Changing a minibinder for a bacterial TfoX N-terminal domain-containing protein

Target sequence: MAISDEYKGFIQDILAEFGPVRVRSMFGGAGVFLDDVMFAIVASEALFLKVDDENRSDFENEGMRPFSYRGKNRQTEMSYYELPERLYDDQDELAEWARQAYSAALKSKQRKRRSKN

Starting binder sequence: EEEEEEEELSEEEIEEGFARFFETVVEVVKEGFTDPEEIAEEVSRRMRERSPREAAFIRYLAEQDDLYFLLLYAIAMAQQ

Every structure and binding outcome here is a computer prediction rather than a measurement.

Round 1. Will the target be bound less tightly after F22G and D66L? The binder's Phe22, in helix 1, rests on target Phe27, and its Asp66, in helix 4, lies against target Met38.

Prediction: yes, less tightly. Leu66 still meets Met38, but Gly22 only grazes Phe27, and binder Phe18 loses Phe27 too. Thinner cover over that ring may be the cost in this setting. The start remains the best design so far, and only improvements are carried forward.

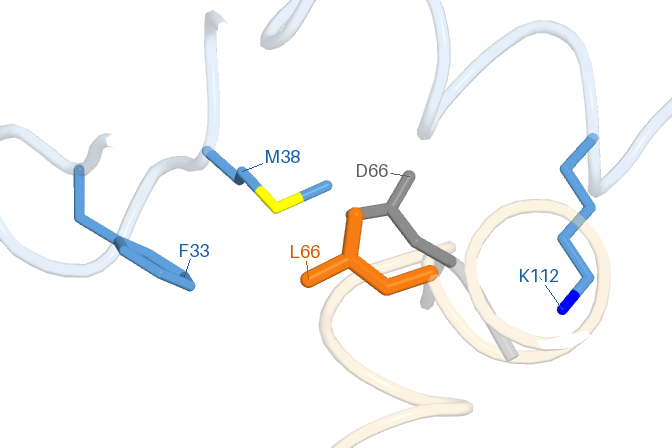
D66L beside target Phe33, Met38 and Lys112, with the old side chain gray, the new one orange and target residues blue. Here and below, any dashes link polar atoms that lie close in one sampled model; a bond that most other predictions lack is treated as absent in the text.

Round 2. If we introduce E11D and L72Y, should we expect the binder to improve? Its Glu11, in helix 1, forms salt bridges with target Arg22 and Arg24 and leans on Arg22. Its Leu72, in helix 4, touches target Met78.

Prediction: no, expect a steep decline. The shorter Asp11 keeps both bridges but loses the packing. Tyr72 adds target Tyr69, while binder Phe18 and Tyr60 let go of Arg24. Either change could be responsible.

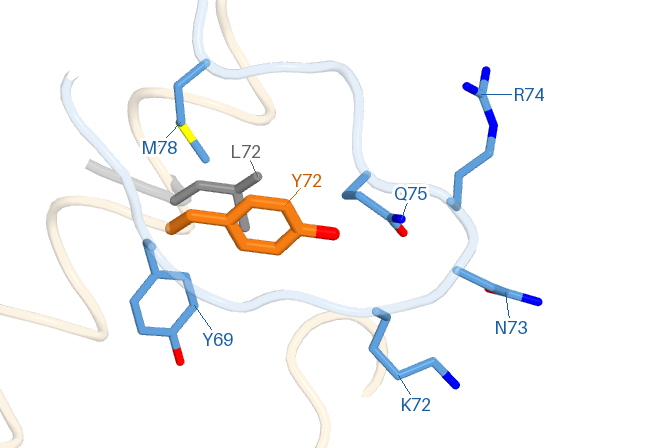
L72Y with target Tyr69, Arg74 and Met78.

Round 3. Are F69M and Y73I an upgrade for binding? In binder helix 4, Phe69 contacts target Met38, Ile41, Met78 and Tyr80. Tyr73 sits among target Met26, Phe27, Ile41 and Phe67, and hydrogen-bonds to the backbone of Ala30 and Val42.

Prediction: no, a large downgrade. No reliable bound arrangement emerges. Both replacements are hydrophobic, so oiliness alone seems insufficient, and shape probably matters.

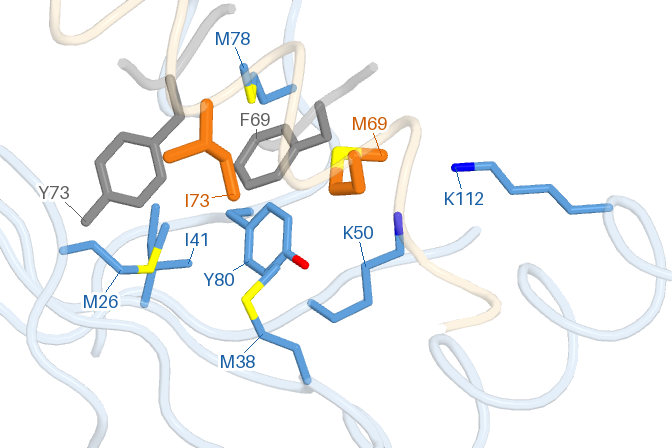
Y73I and F69M among target Met26, Met38, Ile41, Met78 and Tyr80.

Round 4. What is the verdict on Y73F and I75L: tighter, looser or the same? Binder Tyr73 has its four hydrophobic partners and two backbone hydrogen bonds, while nearby Ile75 has no lasting contact with the target.

Prediction: tighter. Phe73 gives up the hydrogen bonds but keeps all four partners, and binder Leu75 and Ala76 now reach target Tyr69. Burying a hydroxyl costs it its bonds to water, so a plain ring may suit this pocket better, though the added packing could also explain the gain. Both changes are carried forward.

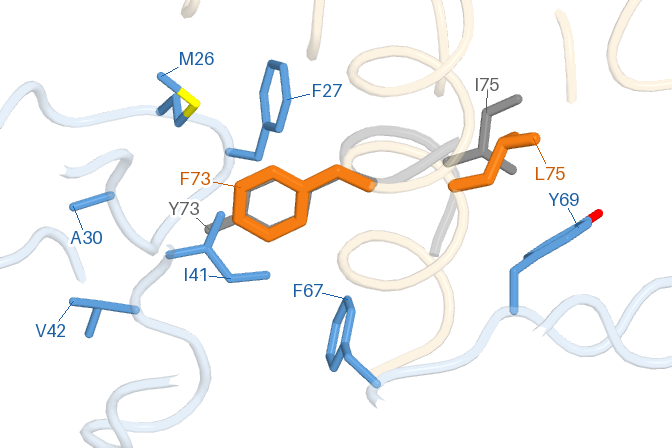
Y73F and I75L with target Met26, Phe27, Ile41, Phe67 and Tyr69.

Round 5. How would binding shift if the binder took on F18Y and F73K? Its Phe18, in helix 1, lies on target Met26 and Phe27, and its Phe73 occupies the pocket those residues help form.

Prediction: it would likely weaken greatly. The complex cannot be modelled with confidence. A lysine charge among nonpolar side chains is the likelier culprit, although the hydroxyl added at 18 is not tested separately.

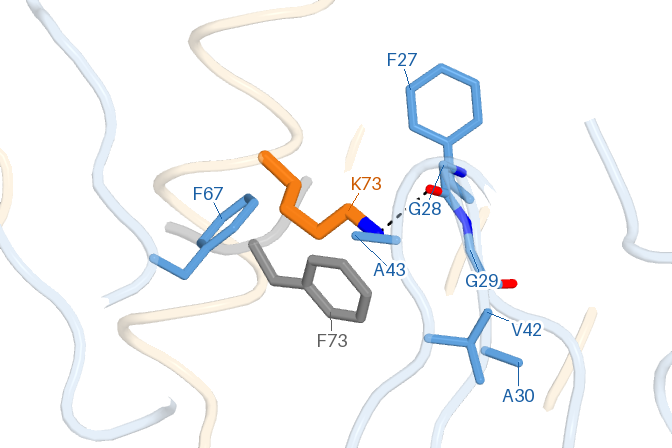
F73K near target Phe27, Ala30, Val42 and Phe67.

Round 6. Is the variant with E11Y and Q64E a weaker or stronger partner? Binder Glu11 pairs with target Arg22 and Arg24, and the backbone of binder Gln64, in helix 3, hydrogen-bonds to target Lys109.

Prediction: weaker, it appears. Tyr11 lies against both arginines but cannot balance their charge. Glu64 gains a salt bridge to Lys109, which perhaps fails to repay the two lost at position 11.

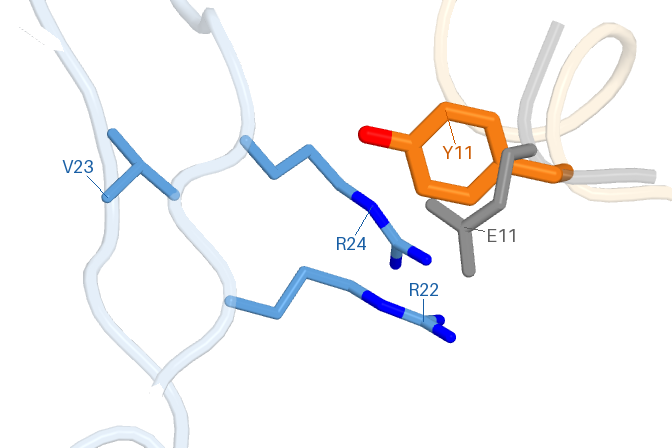
E11Y beside target Arg22 and Arg24.

Round 7. Will the target be held less tightly after L72F and F73Y? Binder Leu72 now touches target Tyr69 and Met78, and Phe73 sits in its hydrophobic pocket.

Prediction: yes, much less tightly. Phe72 adds target Thr76, and Tyr73 keeps the pocket contacts while regaining a hydrogen bond to the Val42 backbone. Elsewhere, binder Phe18 loses target Phe27 and binder Met77 loses target Ala43. The loss fits round 2, which also put a ring at 72, and round 4, which removed this hydroxyl, but the two effects cannot be separated.

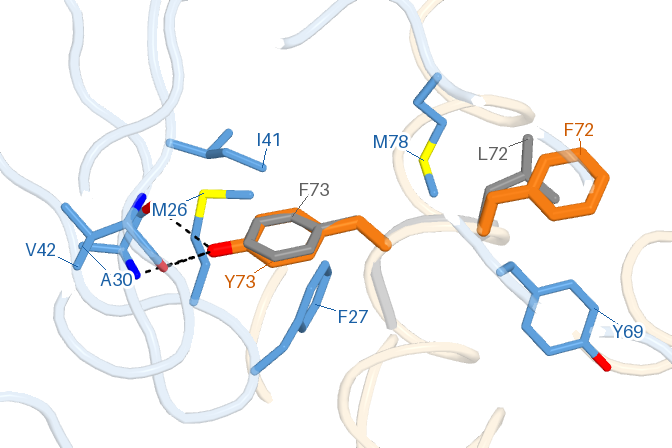
F73Y and L72F with target Phe27, Val42, Tyr69 and Met78.

Round 8. Should we expect improvement from E15K and L70M? In binder helix 1, Glu15 forms a salt bridge with target Lys8 and a hydrogen bond to the Ser25 backbone. In helix 4, Leu70 rests on target Phe27.

Prediction: no, expect a large decline. Lys15 finds no stable partner, while Met70 reaches target Met26, Phe27 and Met38. A positive charge near Lys8 and Arg24 may be repelled, or flexible methionine may fit less well despite its wider reach.

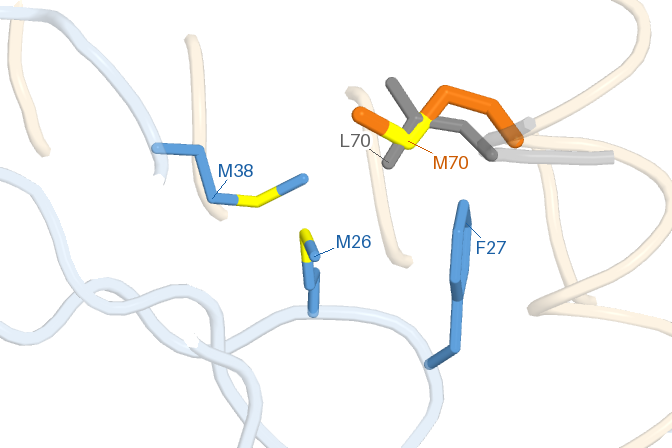
L70M against target Met26, Phe27 and Met38.

Round 9. Are E11D and M77L an upgrade over the best design so far? Binder Glu11 bridges the target's Arg22 and Arg24, and binder Met77, late in helix 4, touches target Phe27 and Ala43.

Prediction: no, a severe downgrade. Asp11 again keeps the bridges without the packing on Arg22. Leu77 holds Phe27 but misses Ala43, suggesting that methionine's long, unbranched chain reaches where leucine cannot.

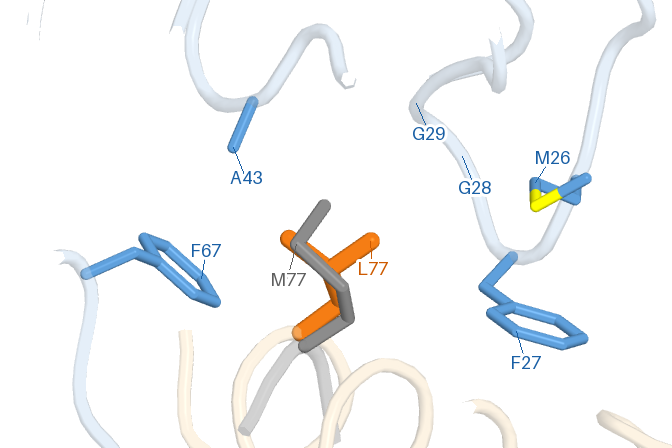
M77L near target Phe27, Gly28 and Ala43.

Round 10. Tighter, looser or the same with E15Q and D65G? Binder Glu15 engages target Lys8 and Ser25, and Asp65, in the loop before helix 4, lies against target Lys112.

Prediction: tighter. Gln15 makes no persistent contact, so the Lys8 bridge appears dispensable. Gly65 hydrogen-bonds to Lys112 through its backbone. Binder Glu11, Pro36 and Leu70 also gain packing on target Arg24, Tyr69 and Met38, respectively. Glycine may let the loop settle more comfortably, though neither change is isolated. Both are kept.

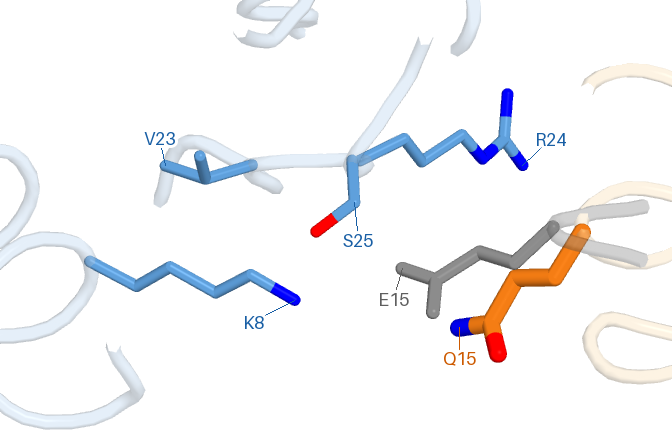
E15Q near target Lys8, Arg24 and Ser25.

Round 11. How would binding respond to E11S and Y60E? Binder Glu11 now has both packing and salt bridges with target Arg22 and Arg24, whereas Tyr60, in helix 3, only brushes Arg24.

Prediction: it would probably weaken sharply. Neither new residue holds on to the target, and binder Gln64 loses its hydrogen bonds to target Lys109. Serine is short and neutral, so abandoning the arginine pair is a plausible cause.

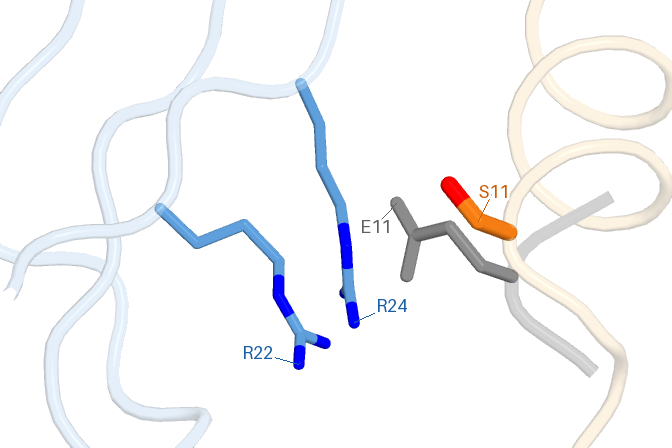
E11S beside target Arg22 and Arg24.

Round 12. Do L72M and M77L make a weaker or stronger partner? Binder Leu72 touches target Met78, and binder Met77 spans target Phe27, Gly28 and Ala43.

Prediction: far weaker, it appears. The binder has no dependable placement. The swap leaves its composition unchanged, which suggests that these sites distinguish branched from unbranched chains. M77L has now appeared in two large losses.

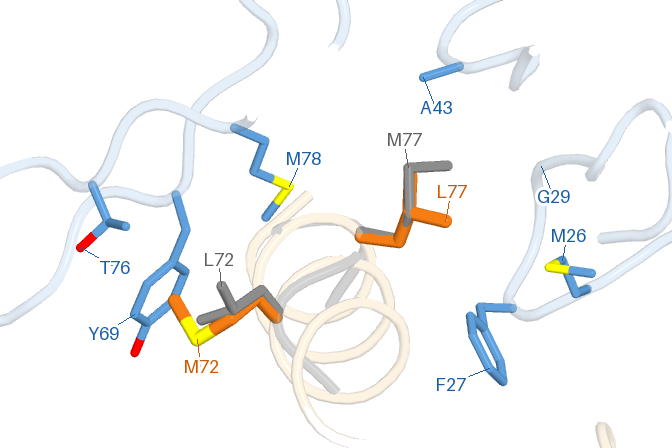
M77L and L72M with target Phe27, Ala43, Tyr69 and Met78.

Round 13. Will binding be less tight after F69Y and L72Y? Binder Phe69 contacts target Met38, Ile41, Met78 and Tyr80, and binder Leu72 shares Met78.

Prediction: yes, much less tight. The binder's new Tyr69 retains only Met38 and Tyr80. Its Tyr72 spreads over the target's Tyr69, Thr76 and Met78. For the third time a ring at 72 accompanies extra contacts and a large loss, so its bulk may disturb how the helix sits.

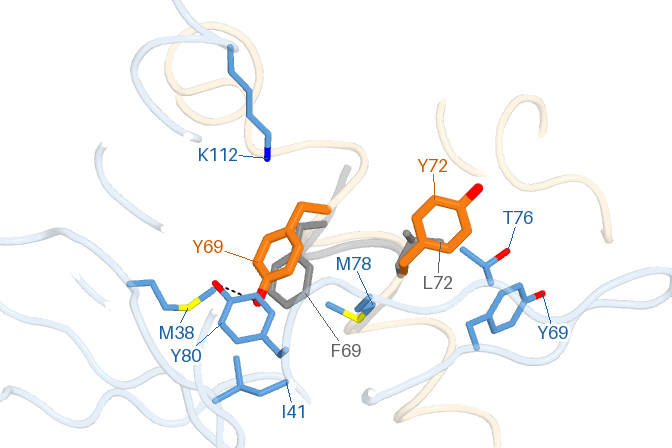
F69Y and L72Y among target Met38, Tyr69, Thr76, Met78 and Tyr80.

Round 14. If we introduce F73K and A76L, should the binder improve? Its Phe73 is surrounded by target Met26, Phe27, Ala30, Ile41 and Phe67. One turn along, its Ala76 meets target Phe67 and Tyr69.

Prediction: no, expect a drastic decline. As in round 5, a design with Lys73 yields no trustworthy complex, pointing to the cost of burying a charge. Leu76 might also crowd its neighbors, but we cannot judge it separately.

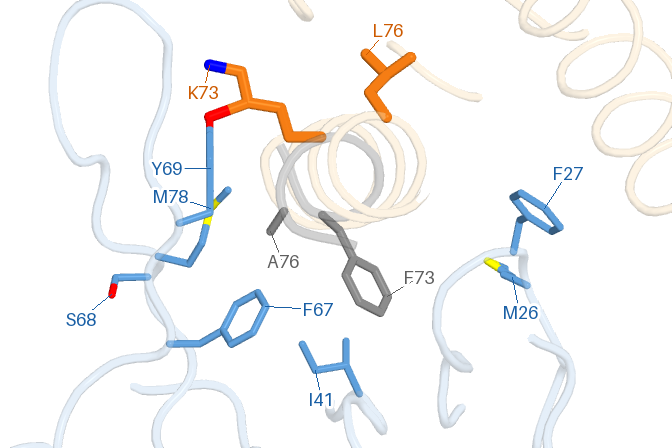
F73K and A76L near target Phe27, Ile41, Phe67 and Tyr69.

Round 15. Are I14L, F22G, D66L and F69D together an upgrade? Binder Ile14 rests on target Arg24 and Phe22 on target Phe27. Binder Asp66 skims target Met38, and Phe69 contacts target Met38, Ile41, Met78 and Tyr80.

Prediction: yes, an upgrade. Leu14 keeps Arg24, Gly22 hardly reaches Phe27, and Leu66 settles on Met38. Asp69 forms salt bridges with target Lys50 and Lys112, and both touches and hydrogen-bonds to Tyr80. Position 69 apparently borders a positive patch that phenylalanine could not exploit.

F22G and D66L lost ground in round 1, so context seems to matter. Perhaps Leu66 covers Met38 once the ring at 69 is gone. No single change can claim the gain, and all four are carried forward.

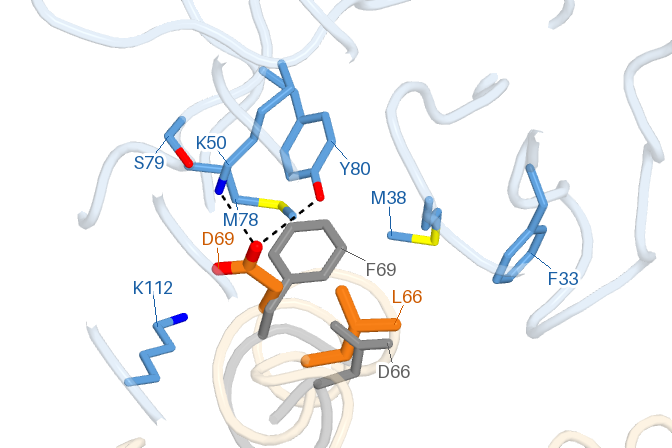
F69D and D66L with target Met38, Lys50, Tyr80 and Lys112.

Round 16. What is the verdict on E11D and A74L? Binder Glu11 still pairs with target Arg22 and Arg24, and Ala74, in helix 4, touches target Phe27.

Prediction: looser. Asp11 once more keeps the bridges and loses the packing on Arg22. Leu74 contacts Phe27, but binder Met77 no longer does, as though the larger side chain displaces it.

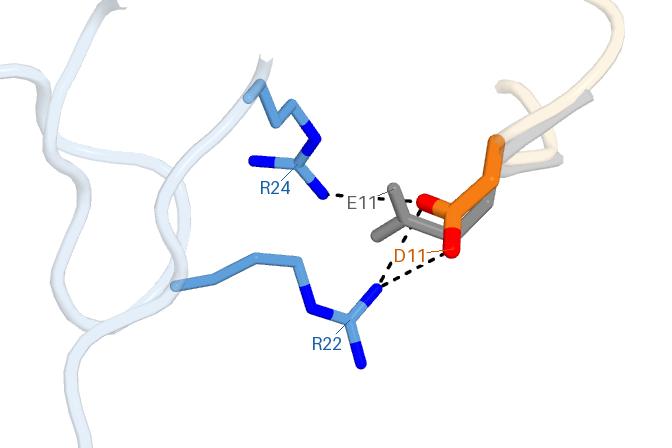
E11D beside target Arg22 and Arg24.

Round 17. How would binding shift with T34M and D69K? Binder Thr34, in a loop, just grazes target Tyr69. Binder Asp69 engages target Lys50, Lys112 and Tyr80.

Prediction: it would likely weaken. Met34 finds target Lys72. Lys69 hydrogen-bonds to target Ser108, but loses both salt bridges and sits close to the like charge of Lys50. That reversal is the probable cause.

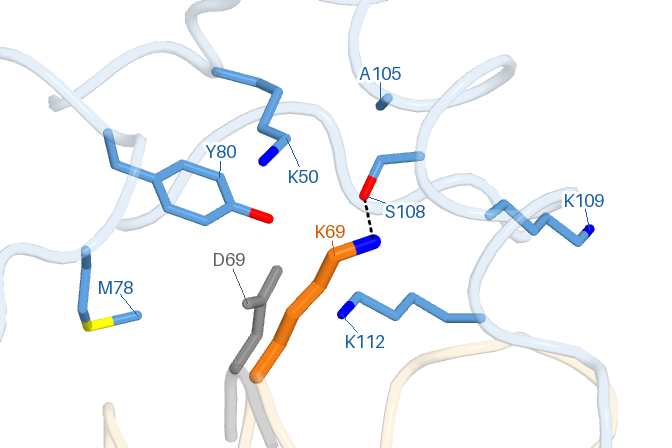
D69K near target Lys50, Tyr80, Ser108 and Lys112.

The best design overall comes from round 15 and carries I14L, E15Q, F22G, D65G, D66L, F69D, Y73F and I75L. Its interface is modelled confidently, and it is predicted to bind far better than the start.

Final binder sequence: EEEEEEEELSEEELQEGFARFGETVVEVVKEGFTDPEEIAEEVSRRMRERSPREAAFIRYLAEQGLLYDLLLFALAMAQQ

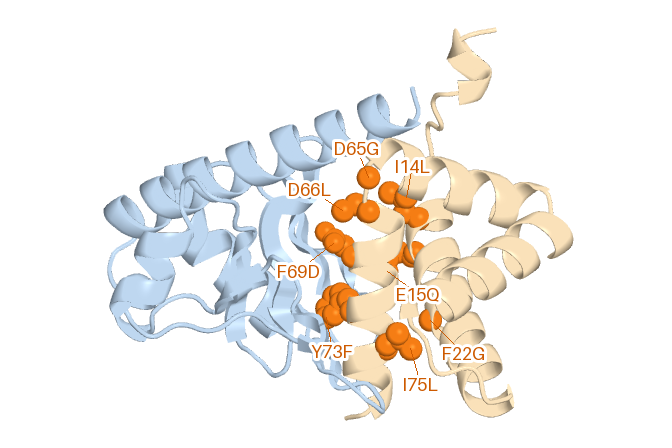
The whole final complex, with the target pale blue, the binder pale orange and side chains that differ from the start as orange spheres.

So what does this target want? The predictions favor a hydrophobic face on binder helix 4, centered on Phe73 in the pocket of target Met26, Phe27, Ala30, Ile41 and Phe67. Around it, they favor leucines at 66 and 70 against target Met38, leucines at 72 and 75 against target Tyr69, small alanines at 74 and 76, and a methionine at 77 that reaches target Ala43. Binder Phe18 and Phe21 add cover over target Met26 and Phe27.

They also favor two acidic anchors on the binder: Glu11, long enough to lie along target Arg22 while pairing with it and Arg24, and Asp69, facing target Lys50, Lys112 and Tyr80.

Because changes always come in groups, these preferences are inferences. The predictions argue against lysine at binder positions 15, 69 and 73, rings at 72, leucine at 77, and shortening or neutralizing Glu11. Extra contacts alone are a poor guide, since matching shape and charge appears to count for more.